The starting design is a 91-residue helical minibinder aimed at PtsN, the PTS IIA-like nitrogen-regulatory protein from Rhodobacterales. Everything said here about structures and binding comes from computed predictions, with nothing measured.

Target sequence: MELLDIIGSDAVMTGLKVGSKKRLLQEMASFAAGRDPLVPASQCLDALQERESLGPTGMGGGVAIPHARLSQLDRVVGYFARLEKPVDFEAVDGLPVDLVFMLLAPQEAGAEHLRALARVSRTLRDAQICDKLRSTGDASALYAILTEPAASRAA

Starting design: SIISALEQLIEVLIWFDEDSADELIKIYQEAIEKGDIEKLIEILYQAKKKQVKKLMEQGEYSEVNALIIYYENIMKMIKEAKKKKKKKKKQ

Predicted structure:
């Protein structure tokens, strides 16, 4: 599974301005709902908040991967935002979050959502990739950085 | 539920050691199919111990602290869910 299979080129935001985790989750849910009729905004937000209540999805290094399962989805999909200003996400390392990858999966996804989470984590734990994501100003560049395969473009 | 708490534990373990992802996902799938929850809990405990040791050897102390906090919170949820099950069965 590659990030190209999870996130589309139109699923990337830059310069998102929010003042709280709650507003961030609201904006991410609305963004997905505006792009995918299988994502009802209020159901998405409720599922994200329910998952977050079990333990924060701010994993450290300024990265959060809020995620949830939705009954109407038929595949795993991802949405990315770089925040204008970092937001407190209750991350264990105490650092605020500026890179957010929202991962949405079918209710019956089984292990597929865990494989998607593993693939996203590999990218977003890479400090060089995160440096690039923070230094670009434009959504198409963010998408290219996120989805760049390790070896395929040189050939 | 206990299953959703165990999924969250797997998510945490994958985040701190993506090399273990394929094995953990396989174990999770087998446990769900067989309903072998106690075996899954034991295997995830051993995986956490290995990851803590690895991170300690690498000097990644803030990540060790993060991993331990997440693990303890999830285990608390599992213990509370088991306590509810035992109380309900007794009644």

Binder helix 1 lies across the site. Its E7 and E11 form salt bridges with target R69 and R51, I10 and I14 meet target L114 and A118, and W15 sits among target M59, V63, I65, S121 and R125. Helix 2 covers the area around target A111, L114 and R115, while helix 4 reaches target L54, P56 and V92.

Trial 1 makes two swaps in helix 1, E11D and F16W. E11 pairs with target R51, hydrogen-bonds to H67 and touches L117, while F16 only grazes target M59 and R125. The variant is inferior by the score. D11 keeps the same partners and W16 reaches target V92, so the contacts offer no clear explanation. The starting design remains the running best.

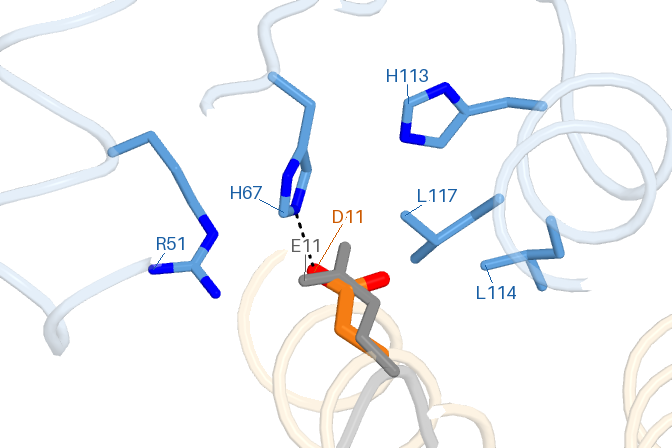
E11D beside target R51, H67 and L117, with the old side chain in gray, the new one in orange and target residues in blue. These views use one predicted model apiece and draw its polar contacts as dashes; the description keeps to bonds found in a majority of the models.

Trial 2 combines E7R, at the acid paired with target R69, and Q29L, at a helix 2 residue resting against target A111. The predicted effect is neutral, and neither is kept. L29 still meets A111, R7 puts a positive charge near R69, and binder Y70 loses its hydrogen bond to the backbone of target P56. The salt bridge at position 7 may be worth little, unless the leucine offsets its loss.

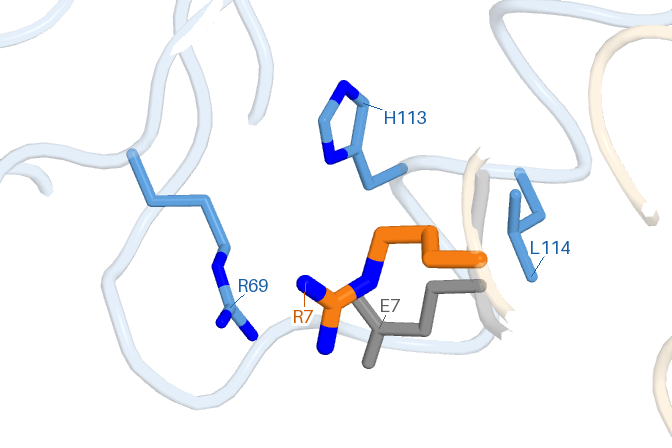
E7R near target R69, H113 and L114.

Trial 3 tests I10M and N65S. I10 leans on target L114, and N65 in helix 4 makes no lasting contact. By the model, binding is about as likely as before, so the running best stands. M10 still covers L114 and S65 stays out of contact. Binder I14 gains target L114 and binder E18 pairs with target R125, but binder M77 leaves target L54, perhaps an even trade.

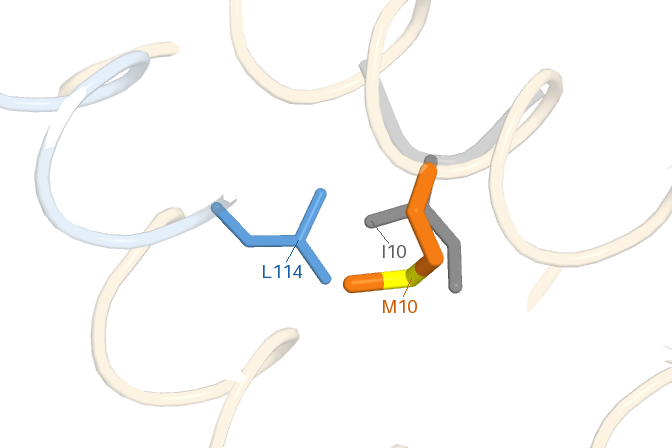
I10M next to target L114.

Trial 4 brings W15E and A66I. W15 fills the hollow around target M59, V63 and I65 and hydrogen-bonds to the M59 backbone; A66 in helix 4 touches target V92. The pair is expected to reduce affinity sharply and is dropped. The model cannot place this binder reliably. Putting a charge in place of a large ring among nonpolar side chains is a plausible cause, though the bulkier I66 may contribute.

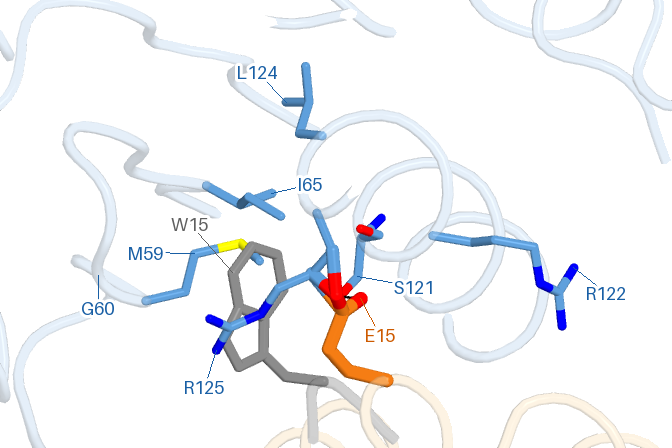
W15E with target M59, I65, S121 and R125.

Trial 5 changes helix 2 with E18L and I25V. E18 lies at the fringe of target R122 and R125, and I25 sits against target A111, L114 and R115. The score is essentially unchanged, as is the running best. V25 keeps those neighbours, while L18 settles against target S121, R122 and R125 and makes a backbone hydrogen bond to R122. A slightly smaller branched residue seems acceptable at 25, and the added contacts at 18 bring no net gain.

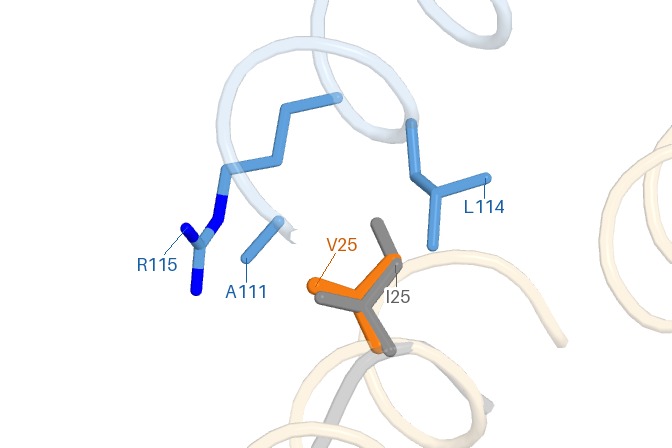
I25V against target A111, L114 and R115.

Trial 6 is E7W alone, replacing the partner of target R69. By the model, this design is far less likely to bind, and it is set aside. No dependable binding arrangement emerges. Since arginine was tolerated here in trial 2, the bulk of the rigid double ring seems a likelier cause than the missing salt bridge.

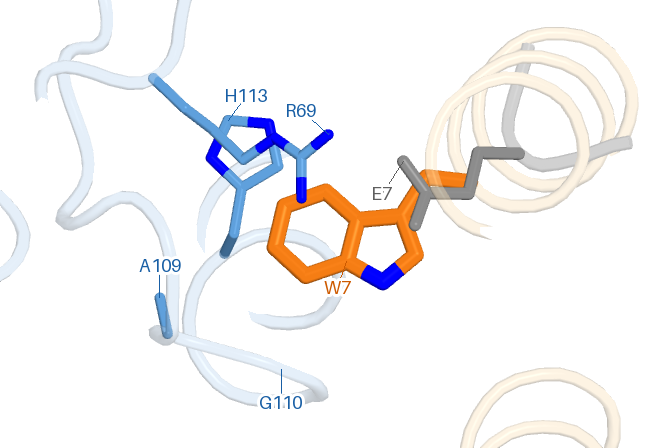
E7W near target R69, G110 and H113.

Trial 7 pairs I10V with I25M. Both isoleucines touch target L114, and I25 also meets target A111 and R115. The predicted effect is negative, so both stay as they were. V10 retains L114, but M25 shifts toward target G110 and off R115. Binder Q29 loses target A111, although binder E18 gains a salt bridge to target R122. A looser fit around L114 could be responsible, through either swap.

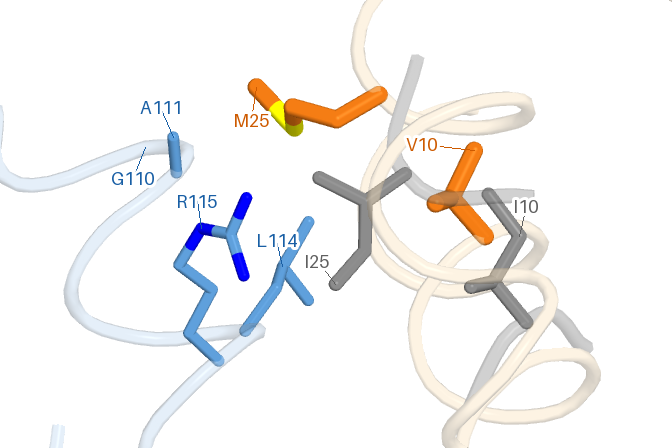
I25M and I10V around target G110, A111, L114 and R115.

Trial 8 applies E7T and Y28F. E7 holds target R69, and Y28 in helix 2 lies against target L114. This variant is inferior to the running best by the score and is discarded. T7 makes no lasting contact and F28 only brushes L114, though binder I14 picks that leucine up. Both swaps give up contact, which probably accounts for the decline.

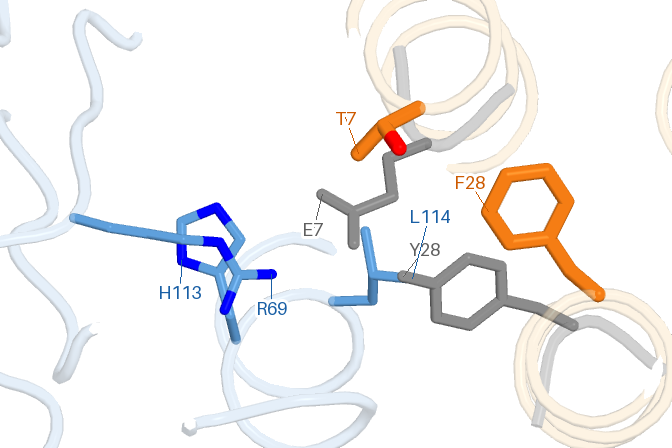
E7T and Y28F near target R69, H113 and L114.

Trial 9 introduces S20Q and Y70K. S20 in helix 2 has no regular target partner; Y70 in helix 4 touches target P56 and V92 and hydrogen-bonds to the P56 backbone. Together they are expected to enhance affinity, and both enter the running best. Q20 remains out of contact and K70 keeps only V92, so the contacts do not explain the gain. Glutamine generally favors helices more than serine does, and a flexible lysine may suit the target's loops, but neither swap is isolated.

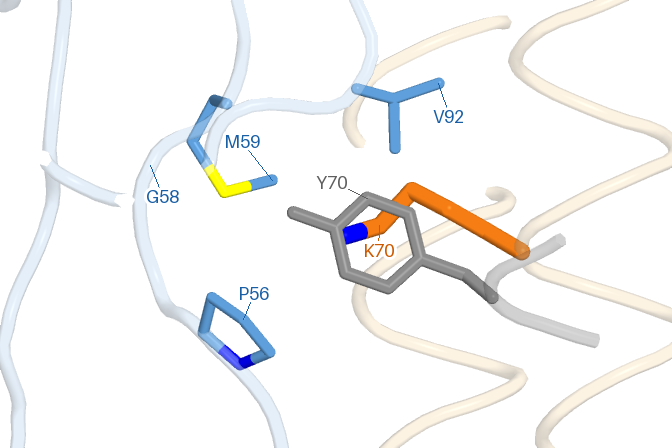
Y70K beside target P56, G58, M59 and V92.

Trial 10 adds E11S and A66Y to that design. E11 engages target R51, H67 and L117, and A66 touches target V92. The model finds the result less likely to bind, and neither swap survives. Y66 still meets V92, but S11 hardly reaches R51 or L117 and loses H67. A salt bridge that the running best makes between binder E63 and target R125 also goes. Serine is probably too short, and lacks the charge, to stand in for glutamate.

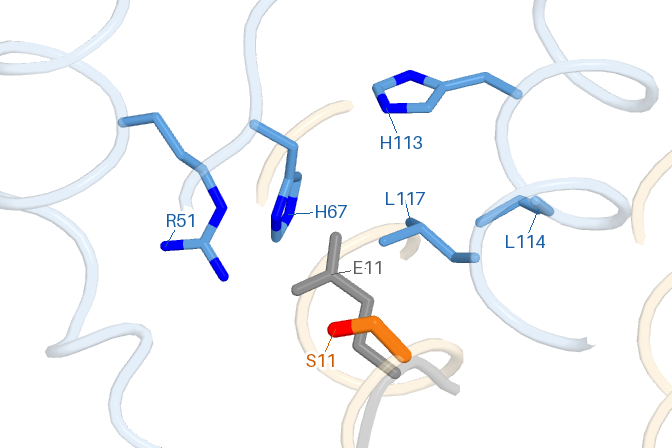
E11S with target R51, H67 and L117.

Trial 11 tries I25Y and K70H, at residues touching target A111, L114 and R115, and target V92, respectively. The predicted effect is strongly negative; the running best holds. H70 keeps V92, while Y25 loses L114. Further off, binder W15 loses target V63, I65 and its hydrogen bond to M59. One of the new rings may prop the binder up enough to unseat the tryptophan.

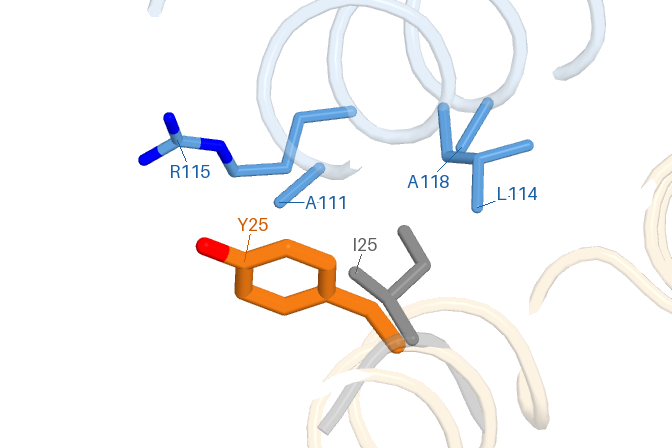
I25Y against target A111, L114, R115 and A118.

Trial 12 combines E7H with W15E. E7 pairs with target R69, and W15 occupies its hollow, now also touching target L124. By the score the variant is inferior, and it is not retained. The binder shifts: E15 abandons the hollow to pair with target R51, binder Q8 loses R51, and binder E11 no longer rests against target H67. H7 lies against target R69, G110, H113 and L114. The shift suggests that W15 helps set the position of helix 1.

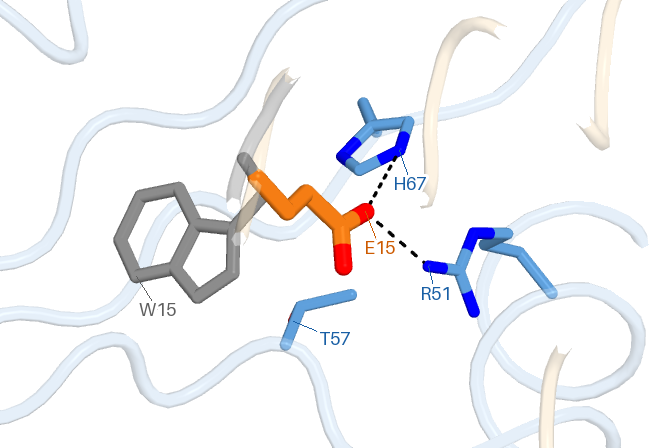
W15E with target R51, T57 and H67, the old binder laid onto the new pose.

Trial 13 makes I14K and E63A. I14 in helix 1 sits on target A118, and E63 in helix 4 pairs with target R125. A large loss of affinity is expected, and the pair is rejected. The prediction yields no trustworthy complex. Adding a positive charge and removing a negative one probably both conflict with this arginine-rich target helix, but their effects cannot be separated.

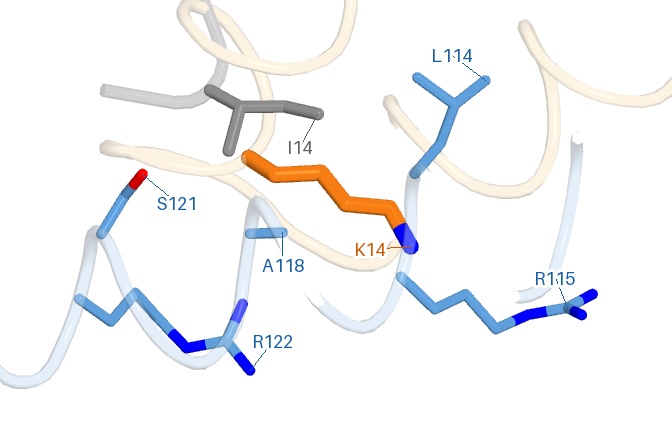
I14K near target L114, R115, A118 and R122.

Trial 14 tests W15M by itself, at the residue surrounded by target M59, V63, I65, S121, L124 and R125. Binding becomes less likely, by the model, so tryptophan stays. M15 touches target L117 and keeps a backbone hydrogen bond to R125, but loses the other contacts. Being nonpolar is apparently insufficient: the hollow seems to need the broad ring and perhaps its hydrogen-bond donor.

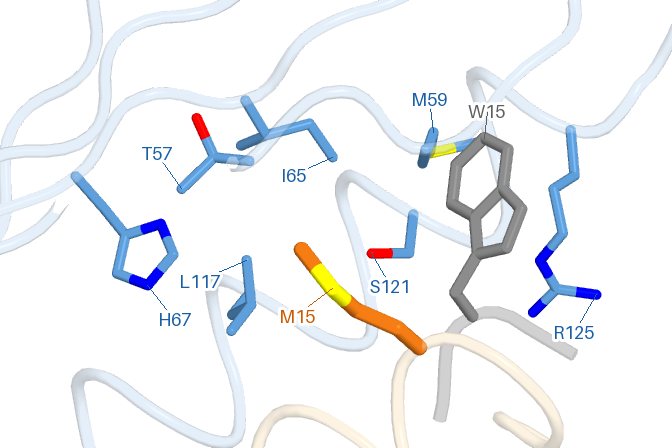
W15M among target M59, I65, L117, S121 and R125.

Trial 15 is Q8W, at a helix 1 residue lying against target R51 and L54. Its predicted effect is negative, and it is left behind. W8 keeps both neighbours and adds target G55, so lost contact is not the reason. A smaller polar side chain may simply suit this spot better.

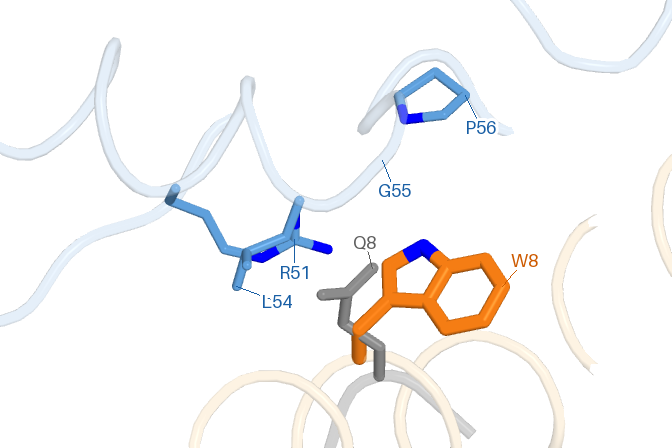
Q8W next to target R51, L54 and G55.

Trial 16 makes the single swap E7F, again at the partner of target R69. The design is superior by the score and becomes the running best. F7 lies against target G110, H113 and L114. Binder E11 gains a hydrogen bond to target H113 and binder I14 gains target L114 and L117, while binder Y28 and Q29 let go of target L114 and R115. A single nonpolar ring seems to fit where tryptophan was too large, drawing helix 1 closer.

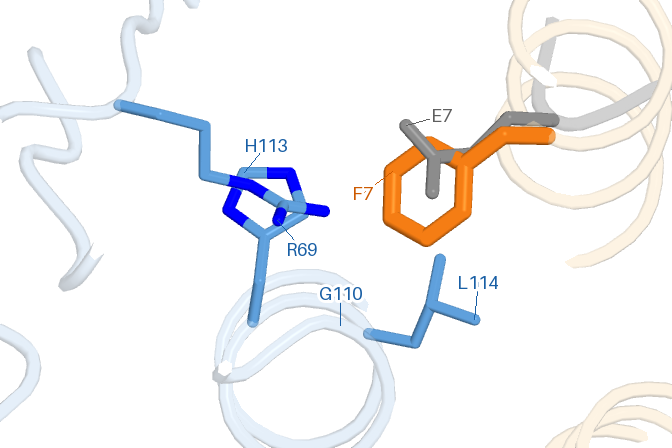
E7F with target R69, G110, H113 and L114.

Trial 17 joins A5L and E63D. A5 in helix 1 has no lasting target contact, and E63 pairs with target R125. The model rates this design more likely to bind, and both swaps are carried forward. L5 stays clear of the target and D63 keeps the salt bridge. Binder W15 gains target L117 and V120, leaves L124, and moves its backbone hydrogen bond from R125 to S121; binder K70 leaves target V92. A better-seated tryptophan may explain the gain, though either swap could cause it.

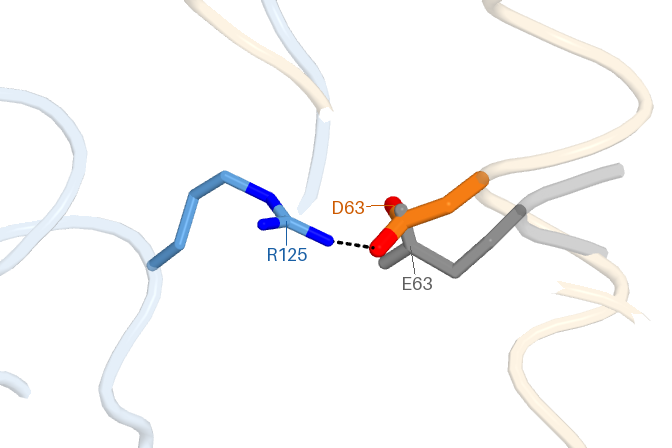
E63D beside target R125.

Trial 18 is M77K, at a helix 4 residue that now only skims target L54. It is expected to reduce affinity greatly and is not adopted. K77 hydrogen-bonds to the L54 backbone, and binder Y28 and Q29 regain target contact. However, binder E11 loses its bond to target H113, and binder W15 loses target V120 and its backbone bond to S121. The methionine may support the binder's own packing, and with it the seating of helix 1.

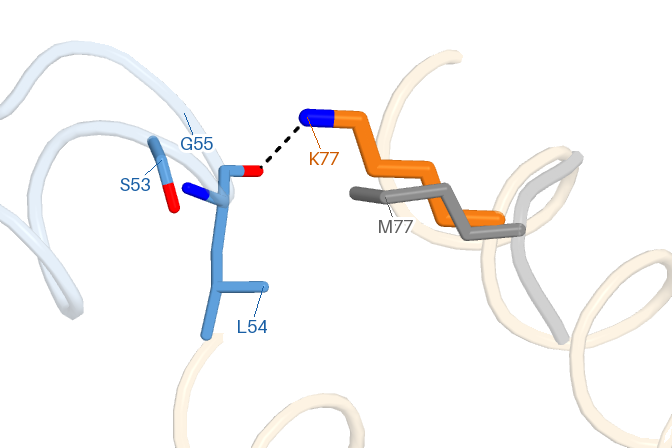
M77K near target S53, L54 and G55.

The best design overall comes from trial 17 and carries A5L, E7F, S20Q, E63D and Y70K. It is far superior to the start by the score, and its interface is predicted with confidence.

Final design: SIISLLFQLIEVLIWFDEDQADELIKIYQEAIEKGDIEKLIEILYQAKKKQVKKLMEQGEYSDVNALIIKYENIMKMIKEAKKKKKKKKKQ

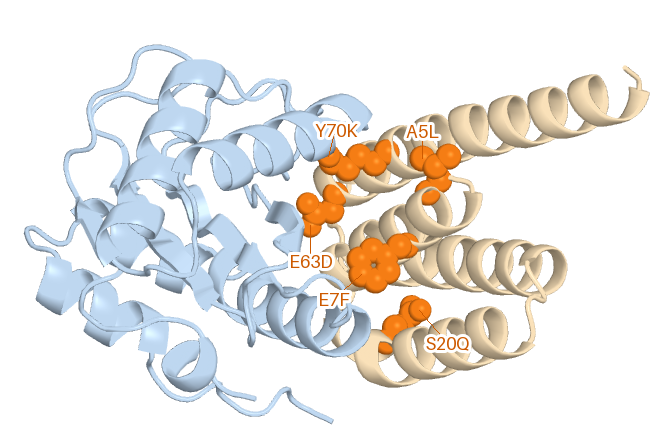
The final complex, with the target in pale blue, the binder in pale orange and side chains that differ from the start as orange spheres.

The predictions favor an interface carried by binder helix 1. They favor tryptophan at 15 for the hollow around target M59, V63 and I65, and phenylalanine at 7 against target G110, H113 and L114. Position 11 appears to need an acid, preferably glutamate, for target R51, H67 and H113. Medium-sized nonpolar residues at 10, 14 and 25 cover the patch around target L114.

At the edges, the predictions favor acids facing the target's arginines: binder D63 pairs with R125, and binder E18 and D19 with R153. Binder K70 ends up hydrogen-bonded to the backbone of target P56 and G58. The clearest things to avoid are tryptophan at 7 or 8, methionine at 15 and lysine at 77. Glutamate at 15, serine at 11, lysine at 14, tyrosine at 25 and alanine at 63 also look unfavorable, though each was tested only alongside another swap.